The target was major sperm protein from Trichinella, possibly a single domain of it. The site took in an exposed strand, an aromatic stretch beside it and a largely hydrophobic patch on the neighbouring sheet.

Target sequence: MSMDANMEALKRITLPVKRIVLRSAAHYWIQLRVNNPTNLTIGFKAKSTLPKHLILYPKCGFLKPNSSLLIKLCFYRLLPSCVSNRKRDRLTMLFAVKPKRRSLRKDPELMWRGSSFPSVISRQCINIIYKQKEVTDNNFETNGTNFESASKLSEDKLPEDDTTSASVQQNQEQSDS

Starting binder, a 63-residue minibinder: MEEEESEEERRDRELFERLYREFLRRLREARRRGLELRVVRKEDENGDQVLEVFWVPIPLLEQ

Predicted complex (target, then binder):
């Protein structure tokens, strides 16, 4: 199998969208289907520029020949103040033909480390765009809910003061010993 | 055996499950206020596929 044949196979594996547009700051759950139409087993690794706010699952693994996989995306705590400072956010997927190594069965991540890193890869990105809501007609009737008040918080782009403080509220009572 | 999952993978899965339950909670609250989450796939002027995610009012019985 030549390196040109591997690249041709990798070209057939694409992401379903090039951009994700988030119209408000909130929690979102979406799924992306990745198809492997080739006769090869394809390894993948997913990463993002916003690891605190975008949880990907699974982040790493294999696509069997002629199969598909759903990558789950959970956007978490994208507050208007956080998104006003963010630009060039993206989700990146790396794809490569799986090498014949038995250790990869137990730990797919090994494919992407150090000297094992594949020489032929396909790198595909989805840009993440934050739009506050004045792009289209706002004729929907919310009956004065707090939904509008949340979206108006992003009208004035603040400096990066909010972005430097990483106040995390994982401090729920999960202390269990 | 059943521990094929690394400790980092387990922590990611548990975080993901917790966030999913929080999302479901918020989805139910939004529904009580007449809102639903809409995910729309469309094509831009360059022919690229775009996913738009936004909240809309739940439509009345007009269909």
């Amino acid at each position: 199998m030549s390196m040109d044949a591997n690249m041709e196979a990798l070209k057939r594996i694409t992401l379903p969208v090039k951009r994700i547009v988030l119209r408000s700051a909130a929690h979102y759950w979406i799924q992306l289907r990745v198809n492997n139409p080739t006769n090869l087993t394809i390894g993948f690794k997913a990463k993002s520029t916003l690891p605190k706010h975008l949880i990907l699952y699974p982040k790493c693994g294999f696509l069997k020949p002629n199969s598909s996989l759903l990558i789950k995306l959970c956007f978490y705590r994208l507050l208007p103040s956080c998104v006003s400072n963010r630009k060039r956010d993206r989700l990146t997927m790396l794809f490569a033909v799986k090498p014949k190594r038995r250790s990869l069965r137990k730990d797919p991540e090994l494919m992407w480390r150090g000297s094992s890193f594949p020489s032929v890869i396909s790198r595909q990105c989805i840009n993440i765009i934050y739009k506050q809501k004045e792009v289209t007609d706002n004729n929907f009737e919310t009956n004065g809910t707090n939904f509008e008040s949340a979206s108006k918080l992003s009208e004035d782009k603040l400096p990066e003061d909010d972005t430097t403080s990483a106040s995390v509220q994982q401090n729920q009572e999960q202390s269990d010993s | 055996m059943e521990e094929e999952e690394s400790e980092e993978e387990r922590r990611d899965r548990e975080l993901f499950e917790r966030l999913y339950r929080e999302f479901l909670r918020r989805l139910r609250e939004a529904r009580r206020r007449g809102l639903e989450l809409r995910v729309v796939r469309k094509e831009d002027e360059n022919g690229d596929q775009v996913l738009e995610v936004f909240w809309v009012p739940i439509p009345l019985l007009e269909q």

All structures and binding outcomes here were computational predictions, untested by experiment.

At the start, the binder's second strand paired with target residues K18 to R23, while its first helix lay across target H27, W29, I55, Y57 and C74. Each round made one mutation in the parent, the best design up to that point.

## Round 1: L19->M

With L19->M in place, the binder appeared to match the parent in predicted binding. On the first helix, leucine had touched target I55, C74 and Y76, whereas methionine reached only Y76. Binder E8 gained a salt bridge to target R113 but also neared the like-charged E109, so gains and losses may have cancelled. Leucine stayed.

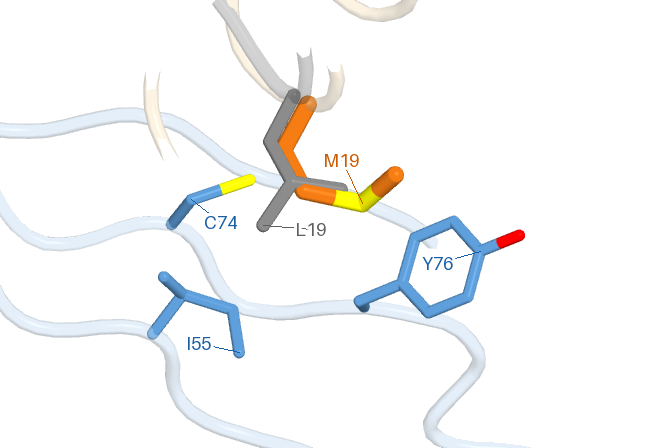
L19->M beside target I55, C74 and Y76, with the old side chain gray, the new one orange and target residues blue. Dashes in these pictures mark polar contacts in a single prediction; a bond that most other predictions lack is treated as absent in the text.

## Round 2: Q49->P

After Q49->P, the binder was predicted to bind the target as before. Proline kept this second-strand position's contact with target V17 and its backbone hydrogen bond to K18, and also rested against K18. Proline cannot donate a backbone hydrogen bond, so the pairing here presumably used the carbonyl. The mutation was not kept.

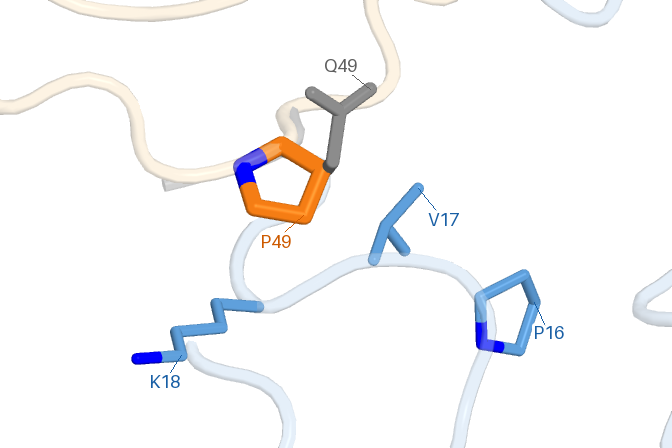
Q49->P with target P16, V17 and K18.

## Round 3: L37->Y

Predicted binding improved after L37->Y. Leucine, on the first strand, had touched only target Y28. Tyrosine held that contact, reached V168 and hydrogen-bonded to the backbone of W29, while binder V53 gained target I30. A long aromatic side chain with a polar tip probably suited a spot offering both a ring and an available backbone group. This design became the parent.

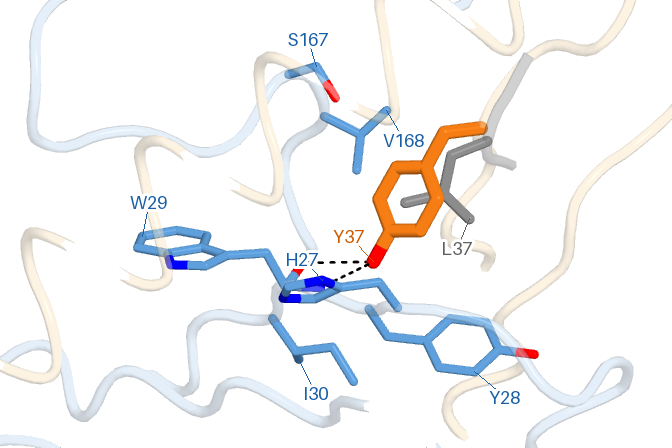
L37->Y with target H27, Y28, W29, I30 and V168.

## Round 4: D12->Y

For D12->Y, the prediction was no change in affinity. The first-helix aspartate had touched target Y57 and formed a salt bridge with K59. Tyrosine gave up the bridge but spread over I55, L56, Y57 and K59 and hydrogen-bonded to the L56 backbone, apparently an even exchange. The parent kept its aspartate.

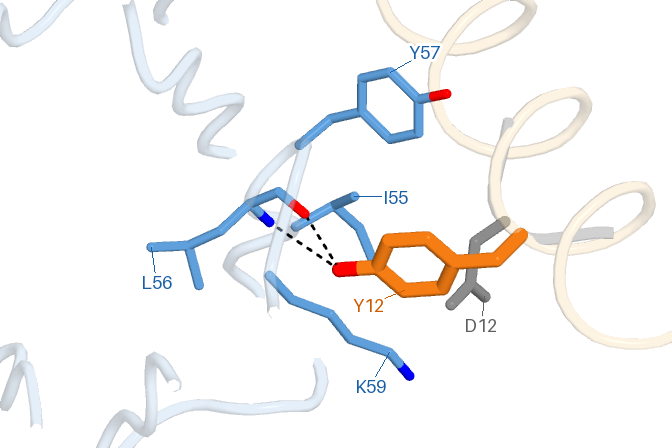
D12->Y with target I55, L56, Y57 and K59.

## Round 5: L61->G

As far as modelled binding went, L61->G was neutral. Neither residue, in the binder's second helix, made lasting contact with the target. Binder Y20 and W55 lost contacts with target T163 and Y28, as they had in the previous round, which suggested that those mattered little. Leucine was retained.

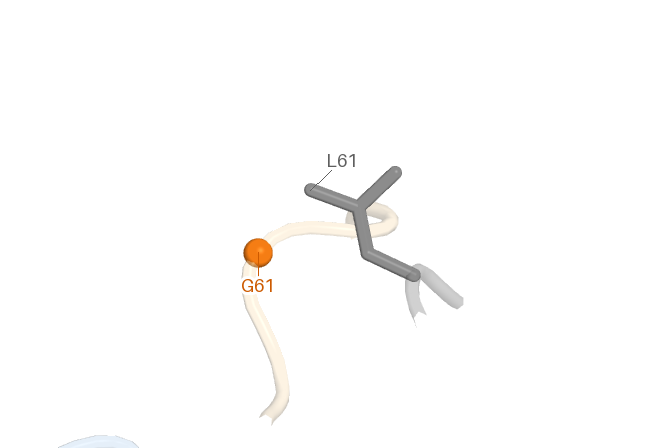
L61->G, with no target residue near enough to be drawn.

## Round 6: F23->A

With F23->A in place, the binder was predicted to underperform the parent. Phenylalanine had reached from the first helix to target H27, Y28 and W29, while alanine only grazed W29. A methyl group probably could not replace a broad ring against this aromatic stretch. The mutation was dropped.

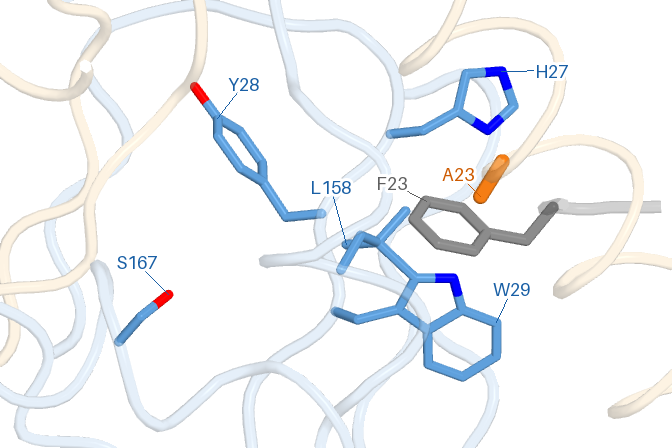
F23->A with target H27, Y28 and W29.

## Round 7: F16->M

Carrying F16->M, the binder was expected to bind the target more readily. In the parent, this first-helix phenylalanine had touched target W29, Y57, K72 and C74. Methionine kept them all and added I55 and L56, perhaps because a flexible, unbranched chain followed the uneven surface better than a rigid ring. M16 was carried forward with Y37.

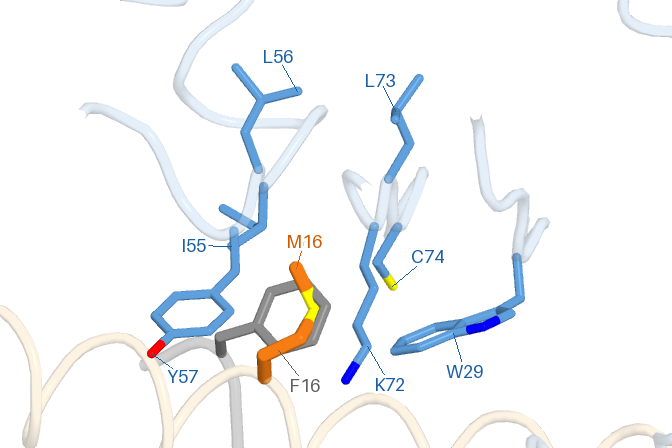
F16->M with target W29, I55, L56, Y57, K72 and C74.

## Round 8: L51->K

Computed binding fell after L51->K. Leucine, in the paired strand, had sat against target V17 and I20. Lysine preserved the V17 contact and the backbone bonds to R19 and V21, traded I20 for I30, and added a hydrogen bond to the Q31 backbone and a salt bridge with D156. Binder M16 also lost target L56. The new polar bonds probably did not repay the cost of placing a charge among hydrophobic side chains, and leucine stayed.

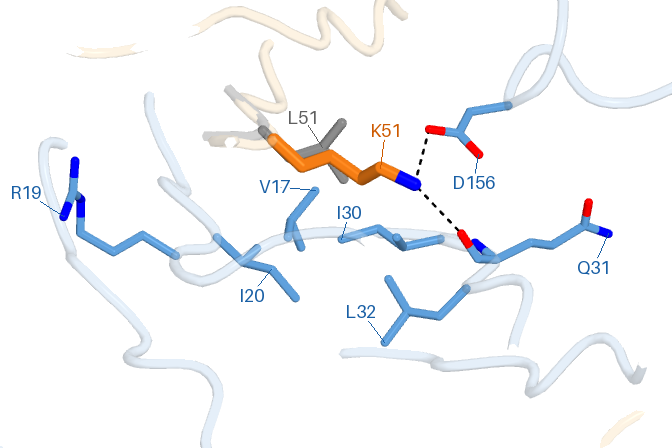
L51->K with target V17, I20, I30, Q31 and D156.

## Round 9: R21->Y

The predicted outcome of R21->Y was unchanged affinity. Although the position lay on the helix that met the target, neither arginine nor tyrosine engaged the target consistently, which likely explained the indifference. The parent stood.

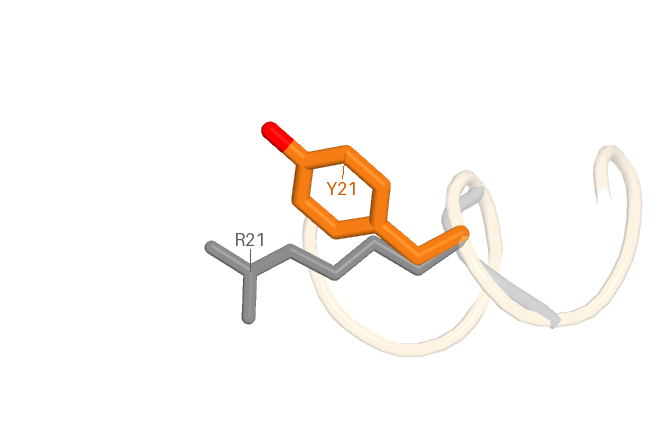
R21->Y, with no target residue within drawing range.

## Round 10: M16->E

For predicted binding, M16->E was severely detrimental. Glutamate kept target W29 and Y57 but lost methionine's contacts with I55, L56, K72 and C74, and binder F23 came away from target Y28. A carboxylate is costly to strip of water, and this one formed no compensating salt bridge, even with K72 nearby. Methionine remained.

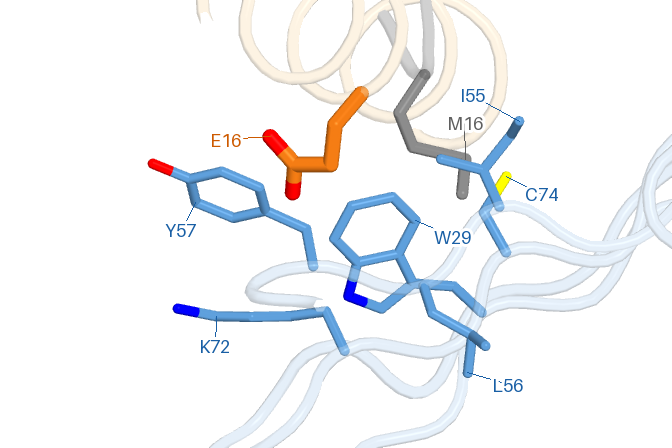
M16->E with target W29, I55, L56, Y57, K72 and C74.

## Round 11: V53->A

With V53->A in place, the model had the binder outbinding the parent. Alanine retained valine's backbone bonds to target V21 and R23 and its contacts with Y28 and I30, but lost L22. Elsewhere, binder L51 left target I20, and binder E4 gained a salt bridge to target K106. The contacts did not clearly explain the gain, though a smaller side chain may have let the paired strands settle more comfortably. A53 joined M16 and Y37 in the parent.

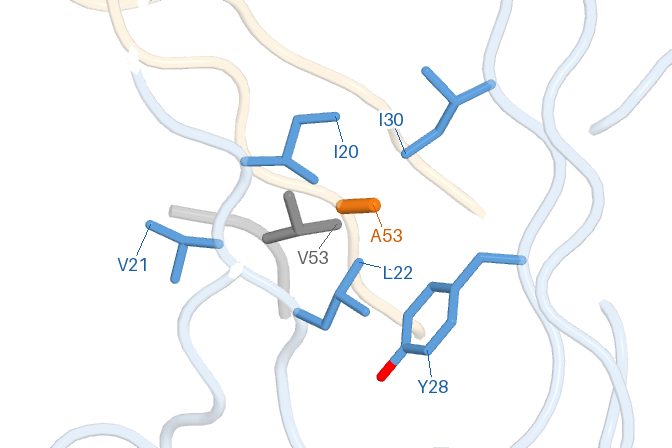
V53->A with target I20, V21, L22, Y28 and I30.

## Round 12: Q49->E

After Q49->E, the binder was expected to bind as readily as the parent. Glutamate reproduced glutamine's contact with target V17 and its backbone bond to K18. Together with the proline result, this suggested that the position contributed mainly through its backbone. Glutamine was left in place.

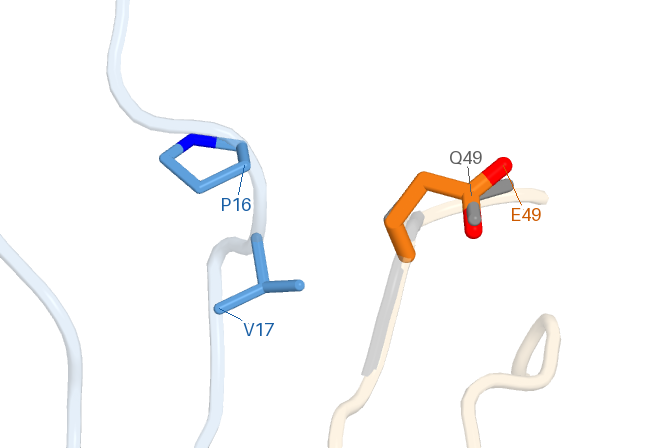
Q49->E with target P16 and V17.

## Round 13: E36->D

Modelled binding was unchanged after E36->D. Neither acid on the first strand held a contact with the target. The bridge from binder E4 to target K106 vanished here, as in the previous round, without apparent cost, making it a weak explanation for the gain from A53. The mutation was not adopted.

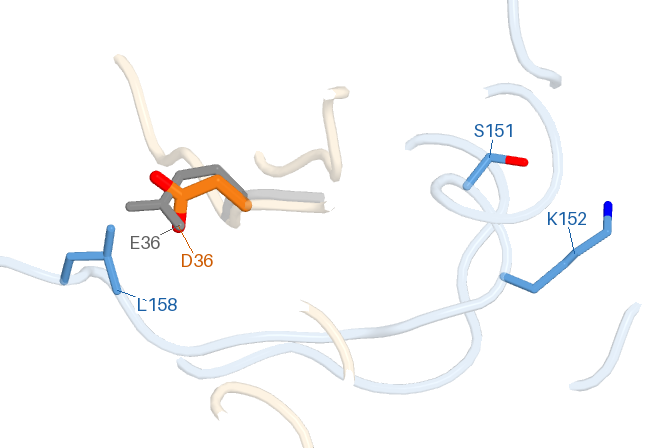
E36->D with target S151, K152 and L158.

## Round 14: M16->L

For M16->L, the prediction was a loss of affinity. Leucine still touched target W29, I55, Y57 and K72 but missed L56 and C74. Hydrophobicity alone therefore seemed insufficient, with the shorter, branched chain probably lacking methionine's reach. The parent kept M16.

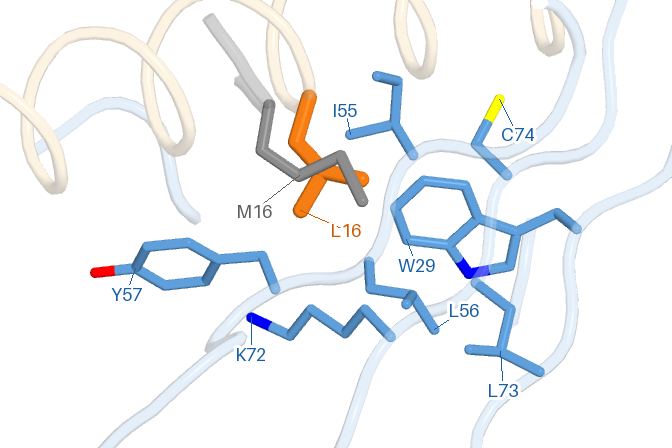
M16->L with target W29, I55, L56, Y57, K72 and C74.

## Round 15: L15->E

In terms of computed binding, L15->E was neutral. Leucine had touched target I55, and glutamate made no persistent contact. Unlike neighbouring position 16, this helix position probably lay at the rim of the patch, where a charge could remain in water. Leucine stayed.

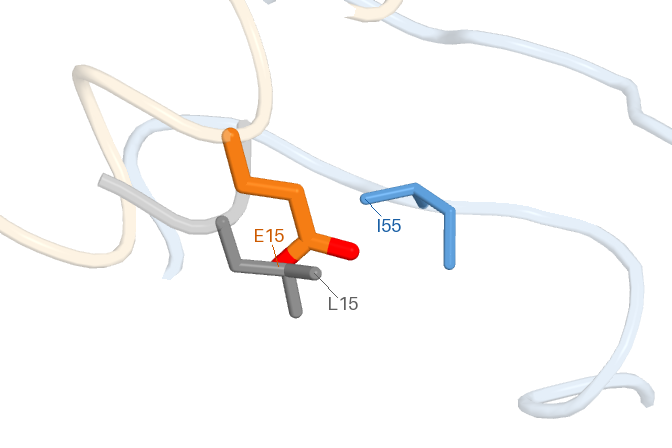
L15->E with target I55.

## Round 16: A53->F

With A53->F in place, the binder was predicted to fall far short of the parent. Phenylalanine added target I20 and L22 to alanine's contacts with Y28 and I30, but the backbone bonds to V21 and R23 were lost, as was the bond from binder W55 to the target H27 backbone. The ring probably wedged the strands apart, and a new backbone bond between binder Q49 and target R19 did not compensate. The mutation was rejected.

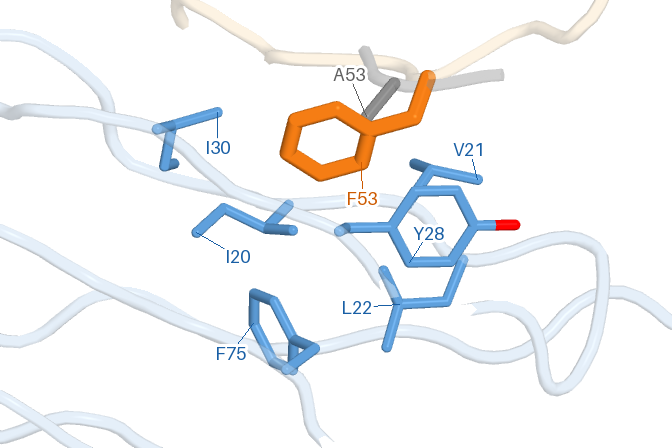
A53->F with target I20, V21, L22, Y28 and I30.

## The best design

The best design came from round 11 and combined F16->M, L37->Y and V53->A. Its predicted binding was far better than the starting binder's, and its interface was modelled with confidence.

Final sequence: MEEEESEEERRDRELMERLYREFLRRLREARRRGLEYRVVRKEDENGDQVLEAFWVPIPLLEQ

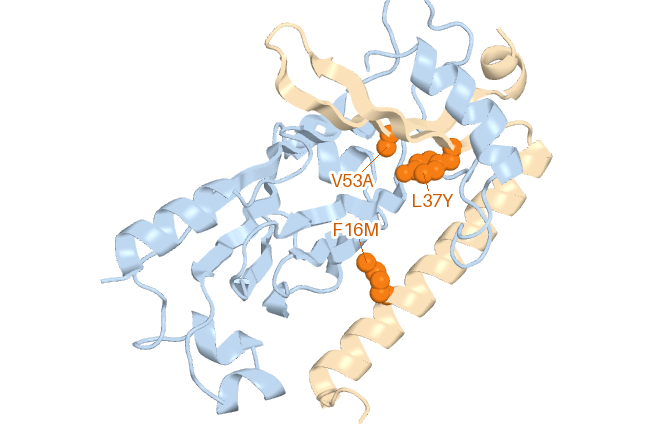
The final complex, with the target pale blue, the binder pale orange and side chains that differ from the start as orange spheres.

## What the target wanted

The predictions favored intact backbone pairing between binder positions 49, 51 and 53 and the target strand from K18 to R23. Position 53 did best when small, with alanine ahead of valine and phenylalanine far worse than alanine. Position 51 preferred hydrophobic leucine to lysine. On the adjacent strand, tyrosine at 37 offered both contact with target Y28 and a hydrogen bond to the W29 backbone.

On the helix, the predictions favored a long, flexible, nonpolar side chain at 16, spanning target W29, I55 to Y57, K72 and C74, and a large ring at 23 against H27, Y28 and W29. Binder positions 12, 15, 19, 21, 36, 49 and 61 tolerated the substitutions tried. The salt bridges from binder D44 and E52 to target R19 and R23 were present in the final model but were never tested by mutation.

The changes to avoid, by these predictions, were charge at binder 16 or 51, leucine in place of M16, removal of the ring at 23, and bulk at 53 that added side-chain contact at the expense of strand pairing.